# Antibody substitutions against a viral helix-turn-helix protein

The starting design was an antibody Fv set against a largely helical face of its target, a DNA-binding, helix-turn-helix domain protein from a viral metagenome. All structures, and all gains, losses and neutral effects described here, were estimated by computation rather than measured. Residues are numbered sequentially along each chain, not by an antibody numbering scheme.

Target: MDGLRLLEKTAVPRILVLLLNGKLSRRDFKINVQGGYKTTRKALSVLLEAGLISETQESRHPYRLWTELTPKGYSVARLLDILDVEIRRVIVE

Starting design: VH: QVQLVQSGAEVKKPGSSVKVSCKASGGTFSNYAISWVRQAPGQGLEWMGGIIILFGTTNYAQKFQGRVTITADESTSTAYMELSSLRSEDTAVYYCARLELSTLILAFWGQGTLVTVSS VL: DIQMTQSPSSLSASVGDRVTITCRASQSVGILLNWYQQKPGKAPKLLIYAASLLQSGVPSRFSGSGSGTDFTLTISSLQPEDFATYYCQQDSTRLFTFGQGTKVEIK

Here is the predicted structure of the unmutated complex.
């Protein structure tokens, strides 16, 4: 998959950067990612297929599905965060 | 194969300045980010500051703000750390270390430079 | 600047012991927490990055956990070469800070 095409997909870069805060549940994504449930699910599916995130489901109630960065996902997320900071610095008023 | 080679040990008087060099080999120097970390005898590691060479961005720990200057010379693939207004408590081994930009880990370290400040 | 506090400052242990070192940040650093090992006269060596990811070439007896403000480095079975000083380090703000260190000594 073309890396730039991956980053152009809705919510993908934002989800990667959010996961630098630690693993997130599906509820966490709903609160922190703008867009519909379908958009979030599609982005997570793409990231999972690309090997940038992994999922772990709790074995007991409430059976939450946790998402976290893989080692490769961590590297991509860190580079995006660095780039975001530098772009904001350049754009700043 | 990344290597960082630092300048030799120095003895300085209080009130003077020291400038330690860190020559990098391996990879493309403009893609480097370099941190400076010191360690006083018997003490822990203390981050002083760093530079992202591609962007020219420097950041300094608050303790050293105003006394430390970190620069880089791309033509010689060399980073520098200058510490001014030296005091005896600045006696330490000074390390340069390369940041891996994708992880911000200090993966490659120089051999260290002992700076002794004595009257 | 974010303060990093390690516990304990030192400990004595025997070969084969399970060793646990903790690190607390004064504010959340997410998973942006690294662990280093340093032996006398040597530069530090990276062990763990991103709170839990093992650096290449580091033995699997080392593990890290935590996120936010509380982090743990664990050595599951201490070996003779593991007697050293260990440092945590946060990198969440580009203003990196190290913990004060934990010295692991032979009992």
């Amino acid at each position: 998959m073309d890396g730039l095409r991956l980053l152009e997909k809705t919510a993908v870069p934002r989800i990667l950067v959010l996961l630098l805060n630690g693993k997130l549940s599906r509820r966490d994504f709903k609160i922190n990612v703008q867009g519909g449930y379908k958009t979030t699910r599609k982005a997570l599916s793409v990231l999972l297929e690309a090997g940038l995130i992994s999922e772990t489901q709790e074995s007991r109630h409430p059976y939450r599905l946790w998402t976290e960065l893989t080692p490769k996902g961590y590297s991509v997320a860190r580079l995006l965060d660095i780039l975001d900071v530098e772009i904001r610095r350049v754009i700043v008023e | 194969q990344v290597q960082l080679v630092q300048s030799g040990a120095e003895v300085k008087k209080p009130g003077s300045s020291v400038k330690v060099s860190c020559k990098a080999s391996g990879g493309t120097f403009s893609n480097y980010a370099i941190s400076w970390v010191r360690q006083a005898p018997g003490q822990g590691l203390e981050w002083m500051g760093g530079i992202i060479i591609l962007f020219g961005t420097t950041n300094y720990a608050q303790k050293f703000q105003g006394r430390v200057t970190i620069t880089a010379d791309e033509s010689t693939s060399t980073a520098y750390m200058e510490l001014s207004s030296l005091r005896s408590e600045d006696t330490a081994v000074y390390y340069c270390a390369r940041l891996e930009l994708s992880t911000l880990i200090l993966a490659f370290w120089g051999q260290g430079t002992l700076v002794t400040v004595s009257s | 600047d974010i303060q990093m506090t390690q516990s304990p400052s030192s400990l004595s242990a025997s070969v084969g012991d399970r060793v646990t070192i903790t690190c607390r940040a004064s504010q959340s650093v997410g998973i942006l927490l690294n662990w280093y090992q340093q032996k006398p006269g040597k530069a530090p060596k990276l062990l763990i990055y991103a709170a839990s990811l093992l650096q290449s070439g580091v033995p699997s007896r080392f593990s890290g956990s935590g996120s936010g403000t509380d982090f743990t480095l664990t050595i599951s079975s201490l070996q003779p070469e593991d007697f050293a000083t260990y440092y945590c380090q946060q990198d969440s703000t580009r203003l990196f800070t190290f913990g004060q260190g934990t010295k692991v000594e032979i009992k």

Light-chain I31, L32, Y49, A50 and L53 surrounded target Y74, and the backbone of I31 hydrogen-bonded to that of target L20. Light-chain D91 and R94 formed salt bridges with target R78 and E86, respectively. The heavy-chain CDR-H3 loop lay along target Y74, R78, L79 and I82, while heavy-chain F55 rested against target E86. Each step was compared with the baseline, the best design up to that point.

## 1. Heavy-chain S102D and L106F

Both substitutions fell in CDR-H3, where S102 lay against target L79 and L106 had no stable contact. The pair was predicted to strengthen binding and became the baseline.

D102 kept the contact with L79 and added a hydrogen bond to target S75, while F106 remained out of contact. Elsewhere, heavy-chain T57 gained a hydrogen bond to target E86, and light-chain L32 reached target L20. Either the new polar contact or a reshaped loop could have been responsible.

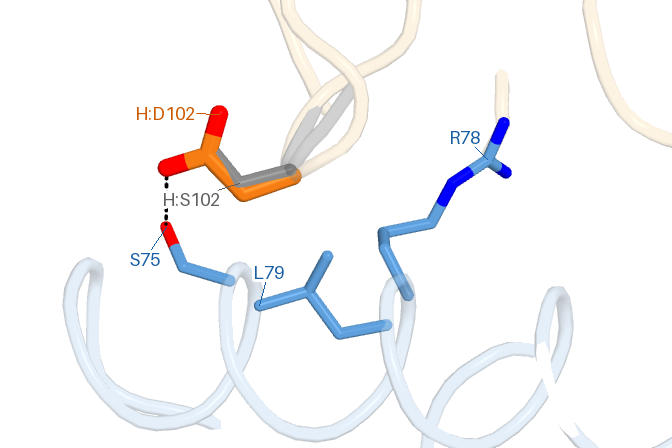
Heavy-chain S102D beside target S75, R78 and L79, with the old side chain in gray, the new one in orange and target residues in blue. Only one of the repeated predictions is pictured each time, with dashes for its possible hydrogen bonds; the text goes by what most predictions agree on, which may be fewer bonds.

## 2. Heavy-chain L104E with light-chain L32Y and D91N

All three original residues met target R78. Heavy-chain L104 also touched target I82, light-chain L32 touched target L20 and Y74, and light-chain D91 supplied a salt bridge and a backbone hydrogen bond to the arginine. The combination was computed to be unfavorable and was discarded.

N91 kept only the backbone bond. E104 formed its own salt bridge with R78, and Y32 hydrogen-bonded to target R78 and D81, but heavy-chain F55 and T57 lost target E86. The new polar contacts apparently did not make up for these losses, although no single substitution could be blamed.

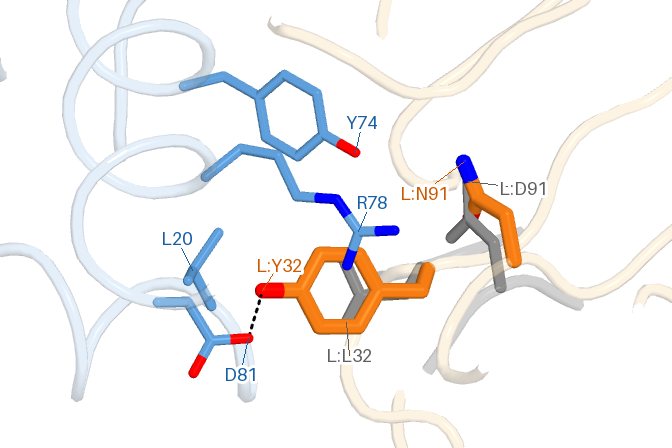
Light-chain L32Y and D91N with target L20, Y74, R78 and D81.

## 3. Light-chain L53P

In the baseline, this CDR-L2 leucine rested against target P71. With proline in its place, the design was less likely to bind, by the model, so leucine stayed.

P53 made no lasting contact. Its compact ring probably could not reach P71, and it may also have constrained the loop backbone.

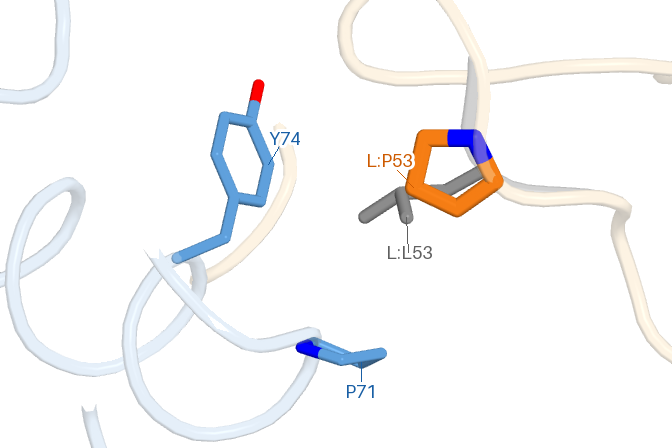
Light-chain L53P near target P71 and Y74.

## 4. Heavy-chain T57R and light-chain R94L

Heavy-chain T57 hydrogen-bonded to target E86. Light-chain R94 formed a salt bridge with the same glutamate, touched target V85 and bonded to the backbone of target I82. Replacing both left predicted binding about the same, and the baseline stood.

L94 lost contact with the target, while R57 took over the salt bridge at the cost of lying near positively charged target R89. This suggested that either chain could supply a partner for E86.

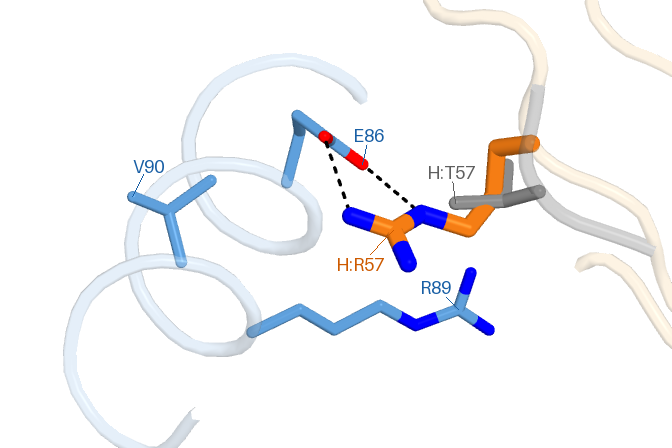
Heavy-chain T57R with target E86, R89 and V90.

## 5. Light-chain G30M

G30, in CDR-L1, only grazed target L20 and N21. Methionine here was expected to hurt and was not kept.

M30 settled against both residues, but light-chain L32 lost its contact with L20. The contacts did not clearly explain the result; the loop may have needed the flexibility of glycine.

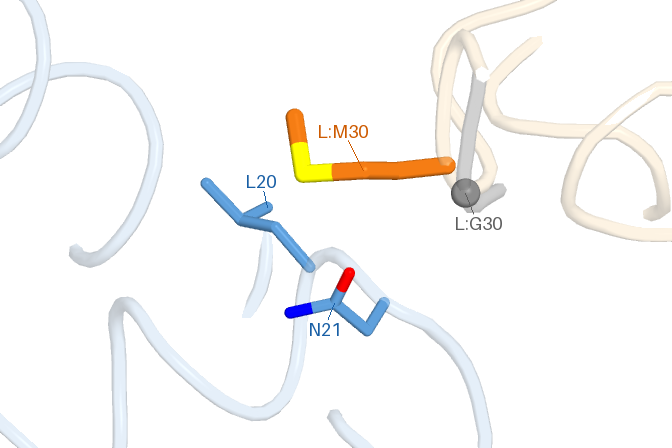
Light-chain G30M beside target L20 and N21.

## 6. Heavy-chain T57S and light-chain D91S

Serine replaced both heavy-chain T57, the hydrogen-bond partner of target E86, and light-chain D91, the salt-bridge partner of target R78. The change was predicted to weaken binding greatly and was rejected.

The complex could not be modelled reliably, so no new contacts could be assigned. Serine retains the hydroxyl of threonine but lacks the charge of aspartate, making position 91 the likelier cause, though it was not changed alone.

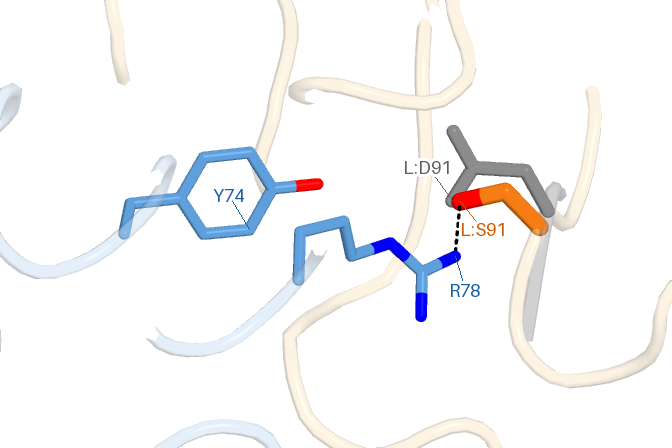
Light-chain D91S with target Y74 and R78.

## 7. Heavy-chain T103N

T103, in CDR-H3, lay against target Y74. Asparagine was computed to be roughly neutral, and threonine was retained.

N103 only brushed target Y74 and R78, and light-chain L32 again lost target L20. Neither of the lost contacts appeared to contribute much.

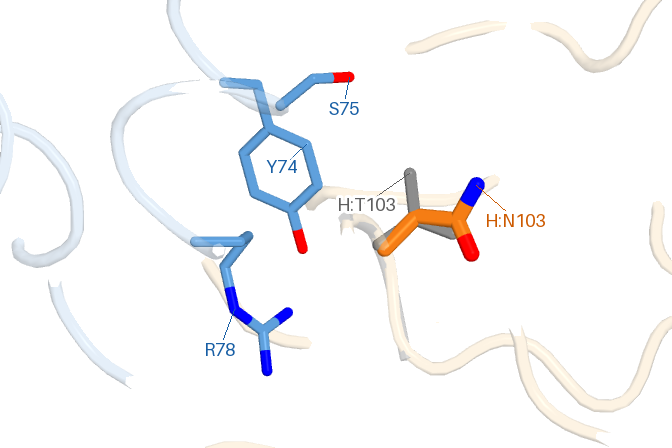
Heavy-chain T103N near target Y74, S75 and R78.

## 8. Light-chain I31L, L32K and Y49W

All three original residues touched target Y74. I31 also made the backbone hydrogen bond to target L20, and L32 contacted target L20 and R78. The variant was about as likely to bind as the baseline, by the model, and was not adopted.

L31 preserved the backbone bond but touched target G22 instead of Y74, while W49 stayed against the tyrosine. K32 left Y74 and formed a salt bridge with target D81, placing its positive charge close to R78. Heavy-chain D102 lost its bond to target S75. Gains and losses may have cancelled.

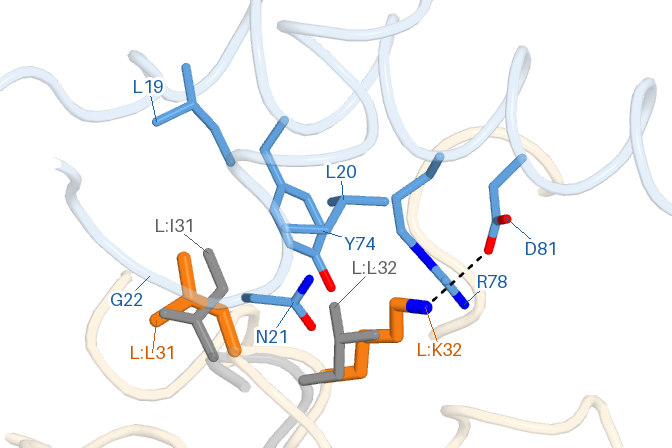
Light-chain I31L and L32K among target L20, G22, Y74, R78 and D81.

## 9. Light-chain L53F

The leucine that touched target P71 was next replaced with phenylalanine. This was computed to be favorable, and F53 entered the baseline.

The ring spanned target T70, P71 and Y74. Aromatic faces pair well with proline and tyrosine rings, and the broader nonpolar contact probably explained the gain. It came even though light-chain L32 lost target L20 and light-chain R94 lost its bond to the backbone of target I82.

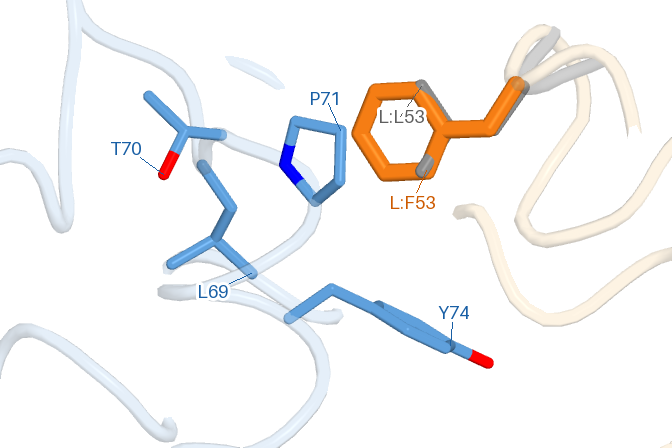
Light-chain L53F with target L69, T70, P71 and Y74.

## 10. Heavy-chain D102S with light-chain F53Y and D91N

Heavy-chain D102 bonded to target S75 and touched target L79, light-chain F53 covered target T70, P71 and Y74, and light-chain D91 paired with target R78. Together, the substitutions were expected to hurt substantially, and the baseline was kept.

S102 stayed against S75 and L79 without the hydrogen bond. Y53 kept the ring contacts and bonded to the backbone of target L69. N91 hydrogen-bonded to R78 but could not form a salt bridge. As in steps 2 and 6, a predicted loss accompanied removal of this charge, suggesting that neutral hydrogen bonds were a poor replacement.

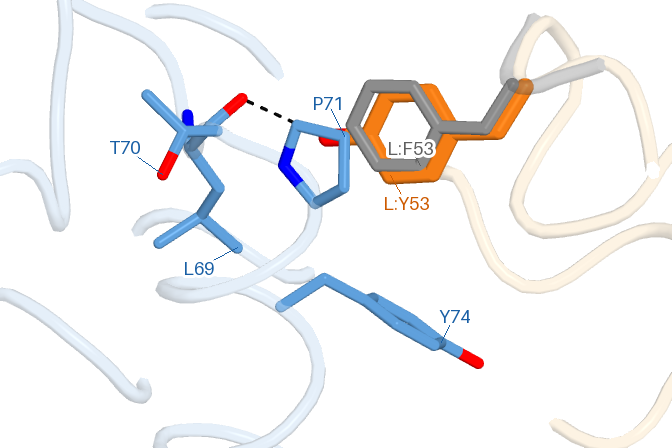
Light-chain F53Y with target L69, T70, P71 and Y74.

## 11. Heavy-chain L101M and L104V

In CDR-H3, L101 skimmed target L79 and I82, while L104 lay against target R78 and I82. The pair had no appreciable effect on predicted binding and was set aside.

The shorter V104 kept only R78, and M101 took up the contact with I82, so one may have compensated for the other. Light-chain L32 regained target L20, while heavy-chain D102 lost its bond to target S75.

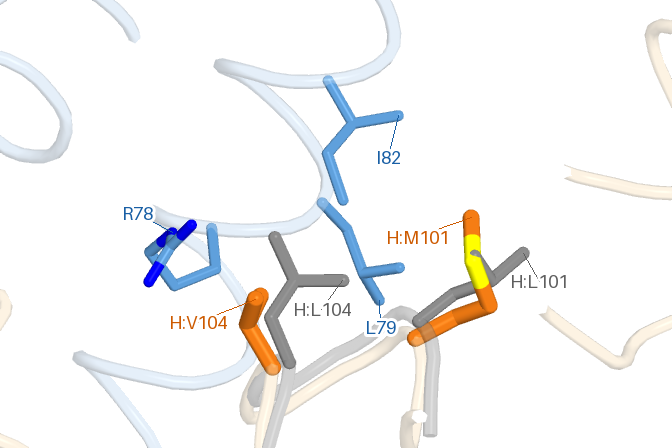
Heavy-chain L101M and L104V against target R78, L79 and I82.

## 12. Light-chain F53Y

This step added only a hydroxyl to the ring that covered target T70, P71 and Y74. It was predicted to weaken binding, and phenylalanine remained.

Y53 again bonded to the backbone of target L69, but here it lost T70. The bond may not have repaid the cost of removing water from the hydroxyl. The decline was smaller than in step 10, implying that the other substitutions there had added to the loss.

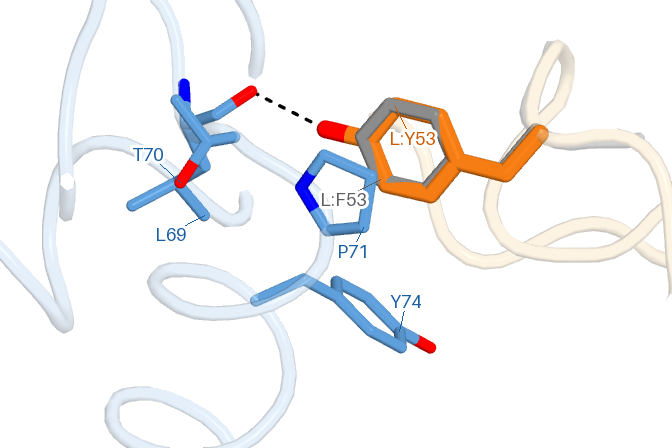
Light-chain F53Y alone, beside target L69, T70, P71 and Y74.

## 13. Heavy-chain I52L, D102S and I105A

I52, in CDR-H2, lay at the edge of target E86. In CDR-H3, D102 engaged target S75 and L79, and I105 had no stable contact. The resulting design was more likely to bind, by the model, and became the baseline.

L52 only brushed target I82 and E86, and A105 made no lasting contact. S102 bonded to S75 through its backbone, while heavy-chain L104 moved from I82 toward S75. Light-chain D91 lost its backbone bond to target R78 but kept the salt bridge, and light-chain R94 regained its bond to I82.

The smaller side chains may have let CDR-H3 settle differently, but the contacts did not identify a cause. The result did suggest that aspartate at 102 was dispensable and that D91N had added to the loss in step 10.

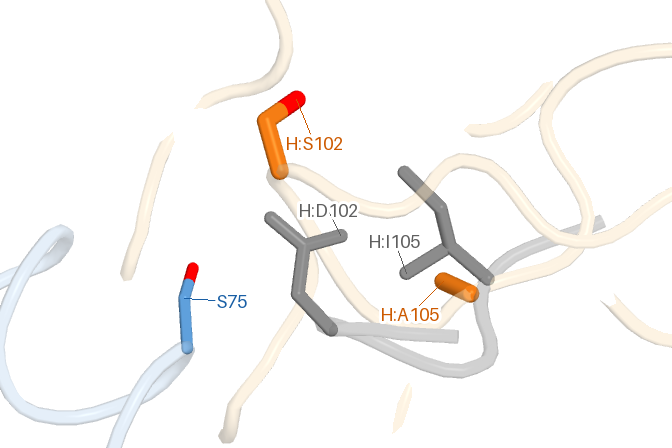
Heavy-chain D102S and I105A with target S75, the old binder overlaid on the new pose.

## 14. Heavy-chain S30L and light-chain S92K

Neither serine, in CDR-H1 and CDR-L3 respectively, had a persistent contact with the target. Their replacement was expected neither to help nor to hurt, and both serines stayed.

Heavy-chain L30 remained out of contact. Light-chain K92 hydrogen-bonded to target N21, and heavy-chain T57 gained a bond to target R89. Such peripheral bonds probably competed with water and added little.

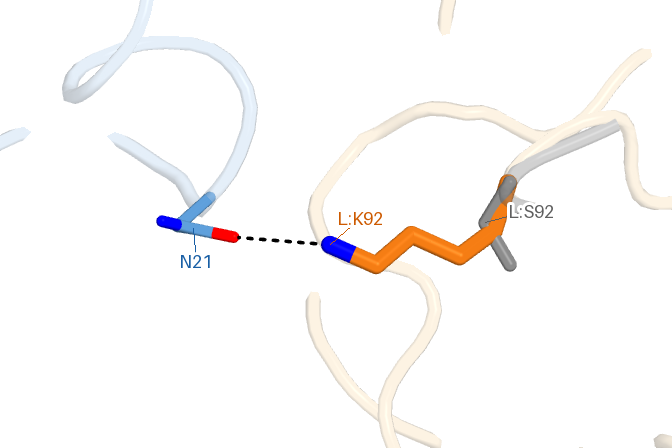
Light-chain S92K beside target N21.

## 15. Heavy-chain T103N and A107G

T103 now only grazed target Y74 and S75, and A107 had no stable contact. The pair was computed to be about neutral and was not carried forward.

N103 was just as loosely engaged, and G107 made no lasting contact. As in step 7, position 103 appeared to contribute little.

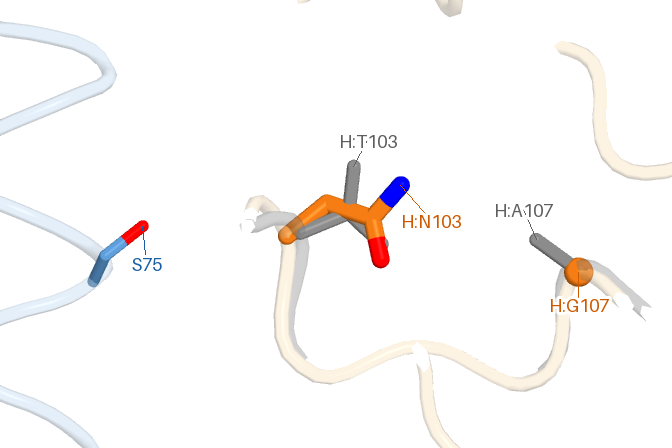
Heavy-chain T103N and A107G with target S75.

## The best design

The design from step 13 was the best overall and was predicted to bind far more strongly than the start, with a confidently modelled interface. It carried heavy-chain I52L, I105A and L106F and light-chain L53F; heavy-chain position 102 had returned to serine.

Final design: VH: QVQLVQSGAEVKKPGSSVKVSCKASGGTFSNYAISWVRQAPGQGLEWMGGILILFGTTNYAQKFQGRVTITADESTSTAYMELSSLRSEDTAVYYCARLELSTLAFAFWGQGTLVTVSS VL: DIQMTQSPSSLSASVGDRVTITCRASQSVGILLNWYQQKPGKAPKLLIYAASFLQSGVPSRFSGSGSGTDFTLTISSLQPEDFATYYCQQDSTRLFTFGQGTKVEIK

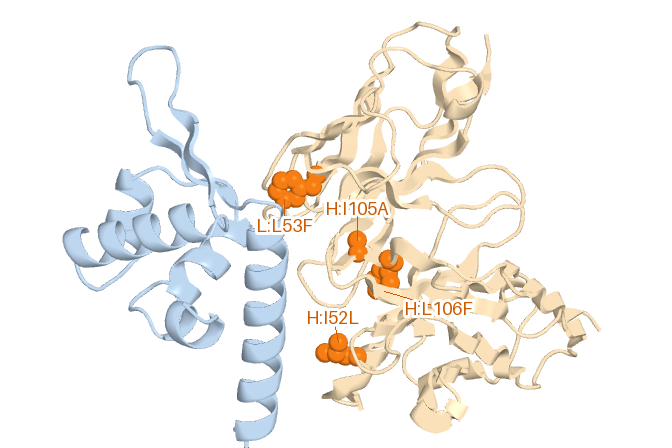
The final complex, with the target in pale blue, the binder in pale orange and side chains that differ from the start as orange spheres.

## What the target wanted from a binder

The predictions favored aspartate at light-chain 91, opposite target R78. Every variant lacking it fared worse, although each also carried other substitutions. They also favored a nonpolar aromatic ring at light-chain 53 over target T70, P71 and Y74, where phenylalanine outperformed leucine and tyrosine.

Nonpolar and aromatic groups at light-chain 31, 32, 49 and 50 covered target L20, Y74 and R78, with the backbone of 31 bonded to L20. Target E86 appeared to suit a positive partner, supplied by light-chain R94 alongside heavy-chain T57 and F55. In CDR-H3, the best design placed a small polar residue at heavy-chain 102 and an aliphatic one at 104, both against target S75.

The predictions argued against proline or tyrosine at light-chain 53, methionine in place of light-chain G30, and neutral residues at light-chain 91. Extra hydrogen bonds or contacts did not by themselves ensure stronger predicted binding.